# Fitting an antibody to an ArsR-type helix-turn-helix protein

How does an antibody grip a surface where small nonpolar patches lie among charged and hydrogen-bonding groups? Covering the patches releases water, but any polar group buried along the way needs a new partner. That is the problem at this mostly helical site on an HTH ArsR-type domain-containing protein from Sphingomonadaceae.

Target sequence: MNALQVMSALAQTSRFEAFRVLVDALPEGMASSDIAAAIDTTPNTMSAHLAILERAGLVSSEKIGRSVIYRAETSTAEGLSEFLAHACQRGRTARKRHPAA

Starting antibody Fv: VH: QVQLVQSGAEVKKPGASVKVSCKASGYTFLFSMLSWVRQAPGQGIEWMGWIIPFYDVTNYAQKVQGRVTMTTDRSTSTAYMDLRSLRSDDTAVYYCARNGQDFGLDVENPEGMDVWGQGTTVTVSS VL: DVVMTQSPLSLPVTLGQPASISCRSSQSVDLGKRNRYLNWFQQRPGQSPRRLIYKASNRDSGVPDRFSGSGSGTDFTLKISRVEAEDVGFYYCMQNYHVSITFGGGTKVEIK

Predicted structure:
């Protein structure tokens, strides 16, 4: 999983809200139709957004009976948070440059 | 102007594969949903699946699951539909059609298949 | 999958007279009261489908005003106020609300 893919997947209002709703629904998760209802969009559109989030590793799905249940993968978001924090830390550290002699 | 231009007609034998192309122009190809549908002779329209190129995500109709692969070439703005293990009942005109919704923008306006390709006739005969 | 049922299957009409085509879905295709994810397509002989109506009642650009759409929930109607010779062909409804996109079986409009 790379940080750009994760950022791209979250960089849309419906996908961001769907991820937040699914974090709040842990550990049970939610069916796609319930997610669609929670963020006021169609099941058709929500299924595309969930495919994008799943491709990026931000959600996972499990078939339970006749339903497909989605759950947030918080470790993916935590990984992005750690990546960004580390990048900012490196920016604060003074760096010594060796001029071509 | 938005345009979808498909590859030419194909004649195949049962058991073969066919790969139909759909070249897109005039819109945000990478972030729009592109659907594939087919229409058998004298029958209605059947949805086969969709792809969103930038995210490389697909959804296939159950009837063709396992026999179809949808891909894109980003550098040429071209979508491909590869249907394997052809049977005589796969004889149809195959269409690509875009959904006007953009999945990369912060806009939630899903629209139906507003622009269609000209169709590609695939004939499967022994 | 959501089943889309069109009637009639064949609709012979007299030039200049109105035509009406029904589409019924097995499940609602509405998101609230404002958004109805029902579309109408025209397919002239030998041509690819052309969208006429989106979101139940909105005409696409370049579509004559003799075409109108109405309905909500599960019951939708396409009307042609005065049929012209160029309106011959097949008409399909399609829903894009549910996960799987589905089309109606089609209605053949022909001049009698």

All structures and binding changes here are computed predictions, not experimental observations. Numbering is sequential along each chain, and antibody residues are labelled heavy or light. Each mutant is compared with the baseline, the best design so far, and its mutations carry forward only if it becomes the new baseline.

## 1. Heavy F103E + light L31S

Heavy F103, in CDR-H3, rests against target A48, H49 and I52, and its backbone hydrogen-bonds to R15. Light L31, in CDR-L1, covers the target's D40–T42 loop. What happens when both turn polar?

Result: A large predicted loss, with no reliable placement of the antibody. Removing nonpolar surface at both sites may be responsible, but their effects cannot be separated.

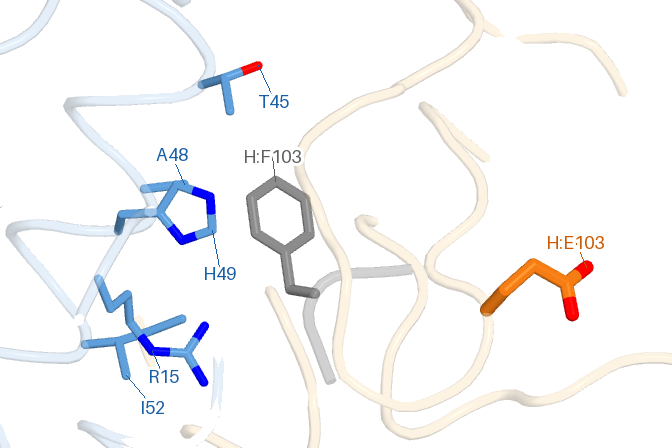
Heavy F103E, overlaid on the baseline pose near target R15, A48, H49 and I52, with the old side chain gray, the new one orange and target residues blue. Only one of the repeated predictions is pictured each time, with dashes for its possible hydrogen bonds; only those that persist from model to model count as bonds in the text.

## 2. Heavy Y55K + heavy V57K

In CDR-H2, heavy Y55 hydrogen-bonds to target R15 and lies against R15 and I52, while heavy V57 touches target A51, I52 and R55. How do two lysines fare here?

Result: Predicted affinity is far lower, and the binding geometry becomes uncertain. The added positive charges plausibly repel the target's arginines.

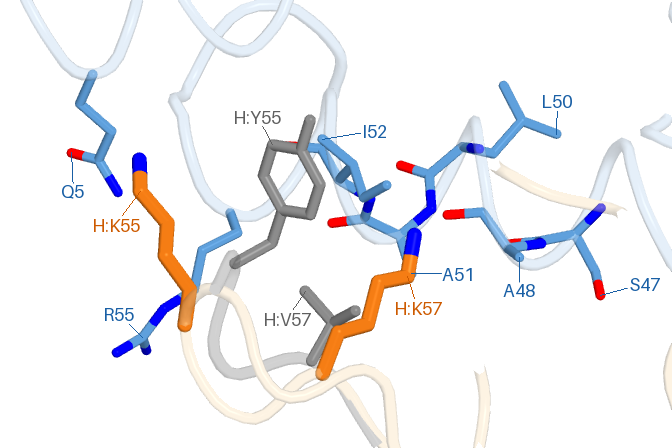
Heavy Y55K + heavy V57K, overlaid on the baseline pose near target A51, I52 and R55.

## 3. Heavy D56N + light Y97F

Heavy D56 forms a salt bridge with target R55. Light Y97, in CDR-L3, sits against target T42 and P43 and shares a backbone hydrogen bond with N44. What follows from removing a charge and a hydroxyl?

Result: The pair is computed to be strongly unfavorable. Heavy N56 only grazes R55. Light F97 keeps the tyrosine's contacts, though light L31 leaves target D40. The broken salt bridge is the most visible suspect.

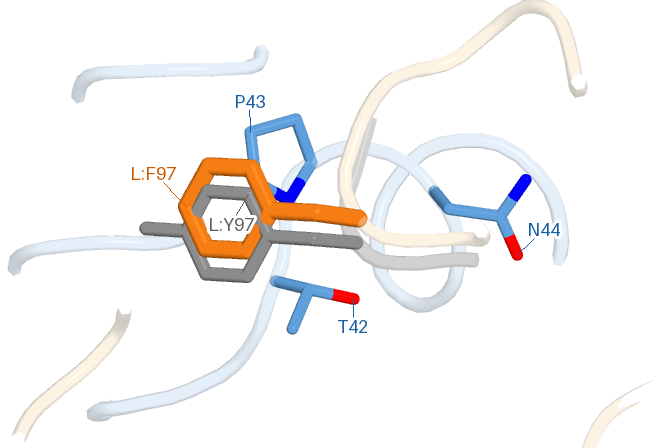
Light Y97F beside target T42, P43 and N44.

## 4. Heavy F103L

Can leucine, also hydrophobic, replace the ring of heavy F103 against target A48, H49 and I52?

Result: The mutation is predicted to be strongly deleterious. The backbone bond to target R15 survives, but all the ring's packing disappears. Hydrophobicity alone seems insufficient: this patch probably needs the reach and flat face of a ring.

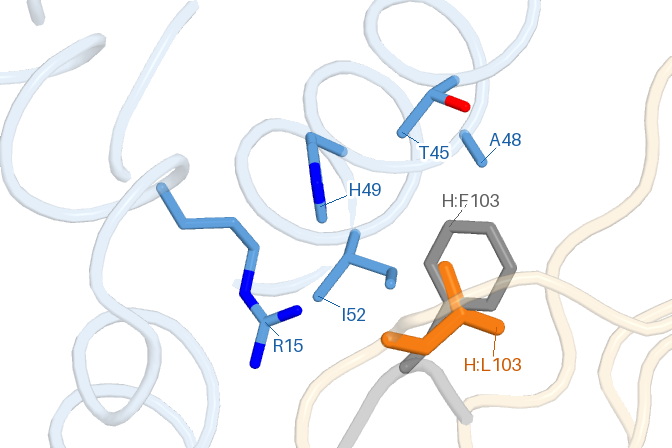
Heavy F103L with target R15, A48, H49 and I52.

## 5. Heavy W50Y

Heavy W50, in CDR-H2, lies against target A48. What does a smaller aromatic side chain do there?

Result: Predicted affinity is lower. Heavy Y50 merely brushes target S47 and A48, and heavy V57 loses its contact with R55. Alanine protrudes very little, so tryptophan's larger ring system may be needed to reach it.

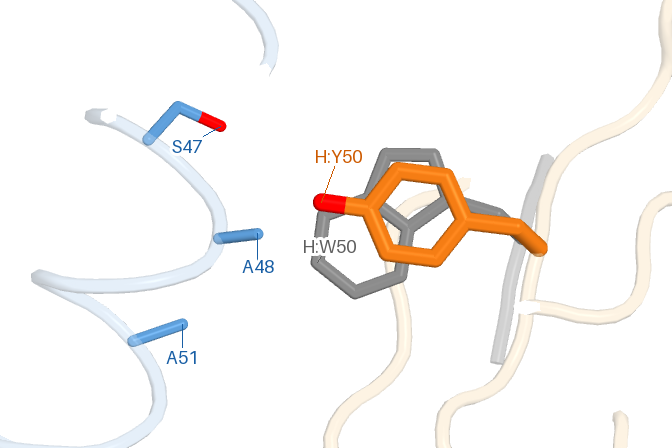
Heavy W50Y near target S47, A48 and A51.

## 6. Heavy D56N

Asparagine has nearly the shape of aspartate, without the charge. What does this swap alone do where heavy D56 pairs with target R55?

Result: A predicted loss. Heavy N56 still lies against R55, but the salt bridge is gone, suggesting that the charge matters. Elsewhere, heavy D106 gains a hydrogen bond to target Q12 and heavy Q101 loses one to T45. Mutant 3 fares worse than this, so light Y97F probably adds a cost there.

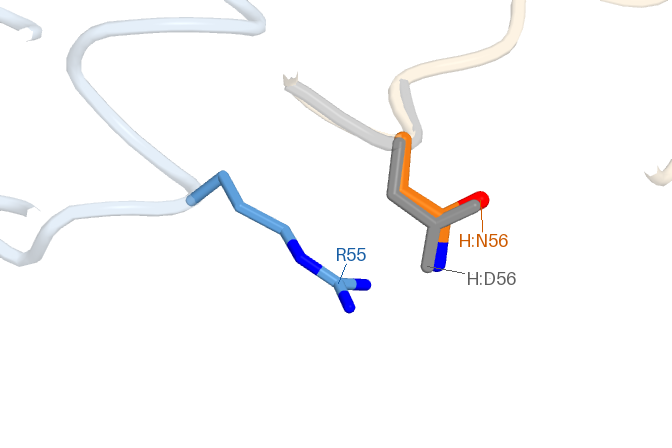
Heavy D56N beside target R55.

## 7. Heavy D56S + heavy E108M

Heavy D56 pairs with target R55, and heavy E108, in CDR-H3, hydrogen-bonds to target Q12 and S14. What if both acids become neutral?

Result: Predicted affinity drops sharply, and the antibody shifts on the target. Heavy S56 hardly reaches R55, and heavy M108 finds no lasting contact. Losing polar anchors at both ends of the site could explain the movement.

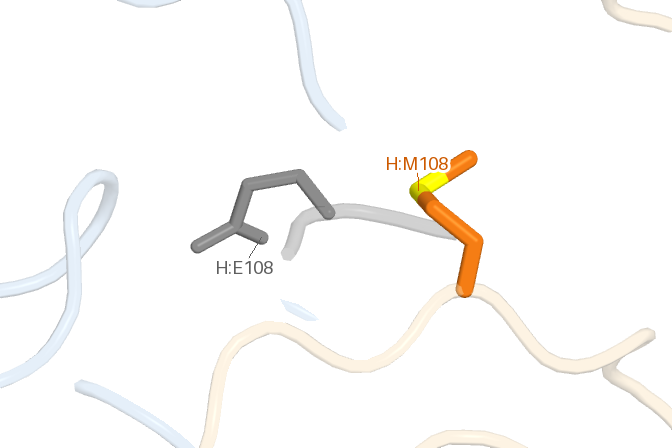
Heavy E108M, with the baseline antibody overlaid on the mutant's pose.

## 8. Heavy F103A + light L31D

Heavy F103 covers target A48, H49 and I52, and light L31 covers D40–T42. What comes of trimming the first and making the second acidic?

Result: The combination is predicted to be highly deleterious. Neither new residue holds a contact, and heavy Q101 loses its bond to target T45. Light K33 gains a salt bridge with target D40, and heavy D106 a hydrogen bond to Q12, but these apparently cannot replace the lost packing.

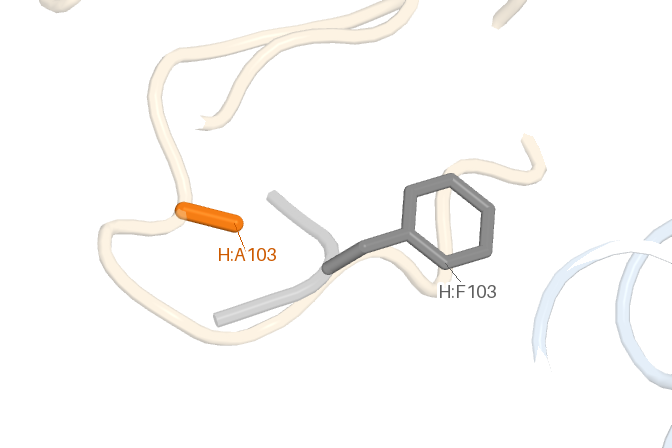
Heavy F103A, with the baseline antibody overlaid on the mutant's pose.

## 9. Heavy G104N

Heavy G104, in CDR-H3, just skims target A11. What does adding a small polar side chain do?

Result: A predicted gain, and this mutant becomes the baseline. Heavy N104 lightly touches target A11 and Q12, too little to explain the change. Replacing flexible glycine might steady the loop that carries heavy F103.

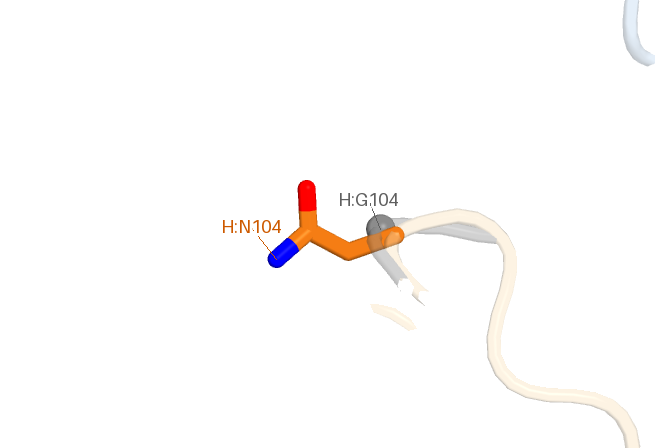
Heavy G104N, with no target residue close enough to be drawn.

## 10. Light L31Y + light V99Q

In this baseline, light L31 touches target D40 and T41. Light V99, in CDR-L3, meets target P43 and S47, with a backbone hydrogen bond to N44. How do longer, hydrogen-bonding side chains compare?

Result: The pair is computed to be unfavorable. Light Y31 touches and hydrogen-bonds to D40 but leaves T41. Light Q99 keeps S47 and N44 but leaves P43. The new bond seems not to repay the lost packing.

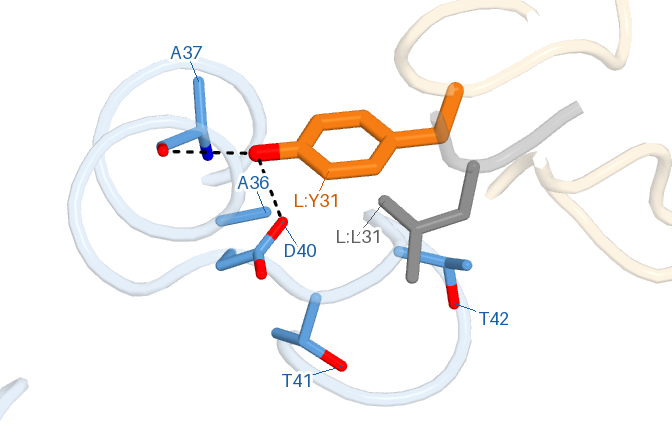
Light L31Y near target D40, T41 and T42.

## 11. Heavy F103R + light L31I

Heavy F103 lies on target A48, H49 and I52, and light L31 on D40 and T41. What happens with arginine at the first position and a leucine isomer at the second?

Result: Predicted affinity is much lower, and no dependable pose emerges. Arginine near target R15 is the likelier cause, given how poorly leucine replaces this ring, though light L31I is not tested alone.

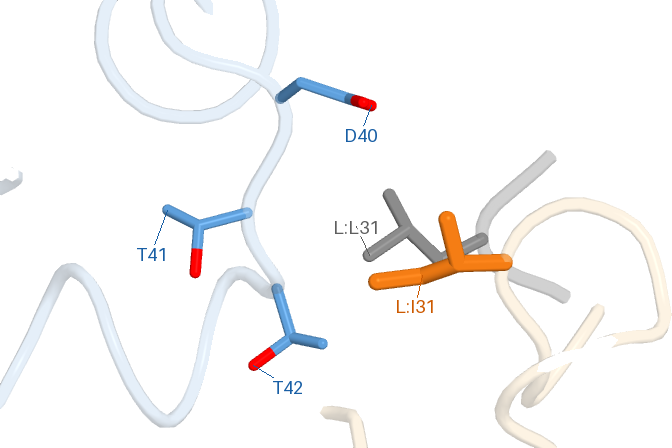
Light L31I near target D40, T41 and T42.

## 12. Heavy V57E

Heavy V57 sits against target A51, I52 and R55. What does glutamate do beside that arginine?

Result: The predicted loss is large, and the antibody cannot be placed with confidence. Although R55 offers an opposite charge, A51 and I52 are nonpolar. Burying either charge against them is probably costly, which also fits the lysine in mutant 2.

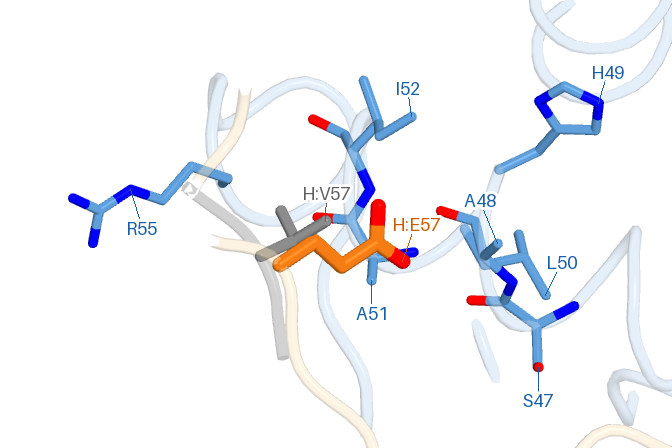
Heavy V57E, overlaid on the baseline pose near target A51, I52 and R55.

## 13. Light Y97P

Light Y97 covers target T42 and P43 while its backbone bonds to N44. How does a compact, rigid proline behave here?

Result: The mutation is computed to be very unfavorable. Light P97 keeps T42 and N44 but loses P43. Light L31 moves from target D40 and T41 to P43, and light K33 meets D40. Tyrosine may support the neighboring CDR-L1 loop as well as touching the target.

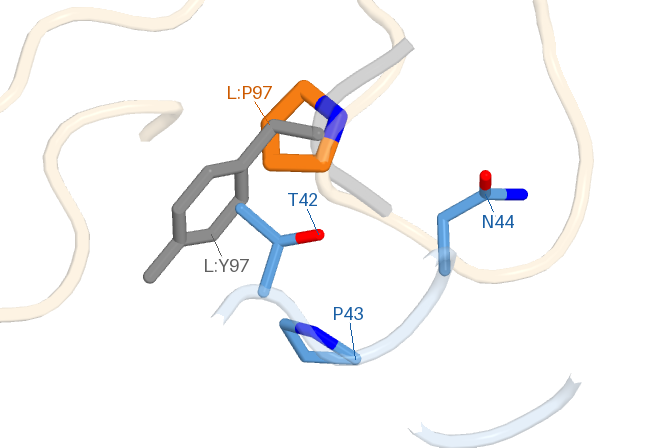
Light Y97P beside target T42, P43 and N44.

## 14. Heavy T28N + heavy L30D

Heavy T28 and L30, in CDR-H1, make no persistent contact with the target. What is the effect of an amide and an acid here?

Result: Predicted affinity is higher, and both mutations join the baseline. Neither new residue holds a target contact, so contacts do not explain the gain. Loop shape or longer-range attraction to the target's arginines might contribute, but neither mutation can be credited individually.

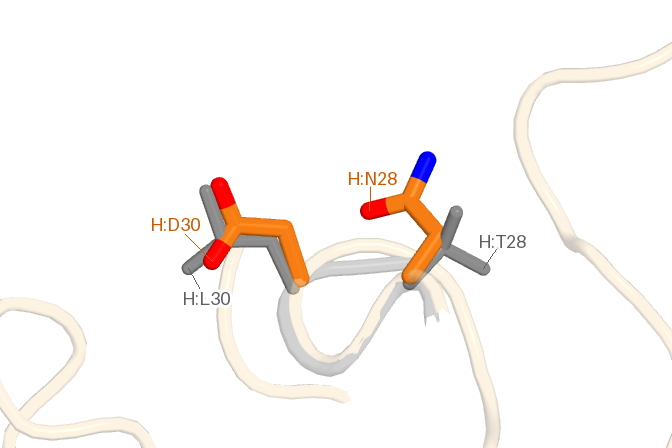
Heavy T28N + heavy L30D, with no target residue close enough to be drawn.

## 15. Heavy N104F + heavy D106N

Heavy N104 grazes target A11 and Q12, while heavy D106 hydrogen-bonds to the backbone and side chain of target T13. What if one gains a ring and the other loses its charge?

Result: The mutant is predicted to be deleterious. Both positions lose contact, and heavy Y55 stops packing against target R15. Asparagine may be a poorer acceptor for T13, or the added bulk may displace the loop.

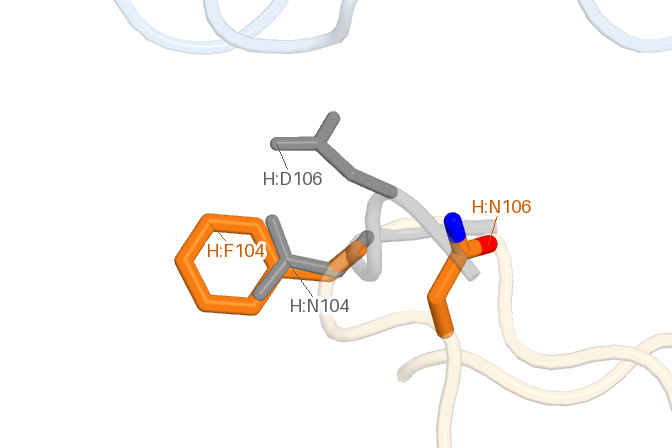
Heavy N104F + heavy D106N, with the baseline antibody overlaid on the mutant's pose.

## 16. Heavy I52V + light Y97W

Heavy I52, in CDR-H2, lightly touches target A48 and target I52. Light Y97 meets target T42, P43 and N44. What follows from shrinking one and enlarging the other?

Result: A large predicted loss. Heavy V52 falls out of contact. Light W97 preserves the tyrosine's contacts, but light L31 loses target D40 and T41. Every mutant that replaces light Y97 disturbs light L31, suggesting that tyrosine helps position it, although heavy I52V may share the cost.

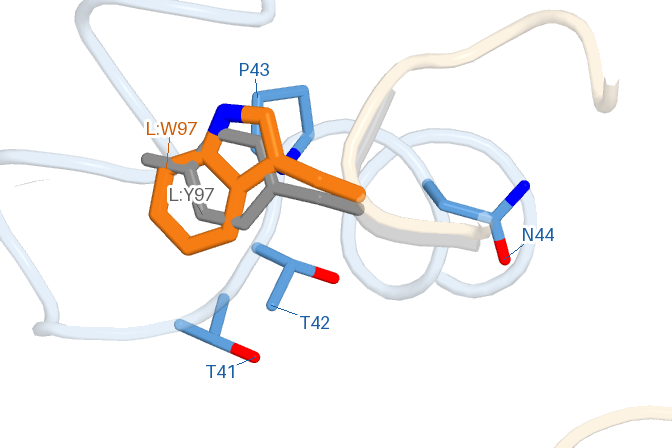
Light Y97W near target T41, T42, P43 and N44.

## What this target wants

The best design is mutant 14, carrying heavy T28N + heavy L30D + heavy G104N. Its predicted affinity exceeds that of the start, and its interface is modelled with confidence.

Final antibody Fv: VH: QVQLVQSGAEVKKPGASVKVSCKASGYNFDFSMLSWVRQAPGQGIEWMGWIIPFYDVTNYAQKVQGRVTMTTDRSTSTAYMDLRSLRSDDTAVYYCARNGQDFNLDVENPEGMDVWGQGTTVTVSS VL: DVVMTQSPLSLPVTLGQPASISCRSSQSVDLGKRNRYLNWFQQRPGQSPRRLIYKASNRDSGVPDRFSGSGSGTDFTLKISRVEAEDVGFYYCMQNYHVSITFGGGTKVEIK

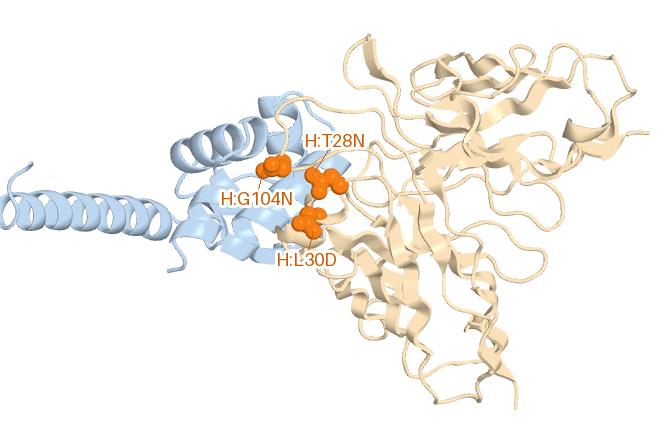
The final complex, with the target pale blue, the antibody pale orange and side chains that differ from the start as orange spheres.

The predictions favor well-fitted hydrophobic side chains over the target's A48–I52 patch: phenylalanine at heavy 103, tryptophan at heavy 50 and valine at heavy 57. Around it they favor matched polar partners, with heavy D56 pairing with target R55, heavy Y55 bonding to R15 and heavy D106 to T13. Of these, only heavy D56 is tested alone.

On the light chain, they favor keeping Y97 and V99 around target P43, with backbone bonds to N44, and L31 against the target's D40–T41 loop. The predicted gains come from polar residues at or beyond the interface's edge, for reasons the contacts leave open.

They weigh against putting charges on the nonpolar patch, shrinking the aromatic side chains, neutralizing heavy D56, and trading close packing for an extra polar bond.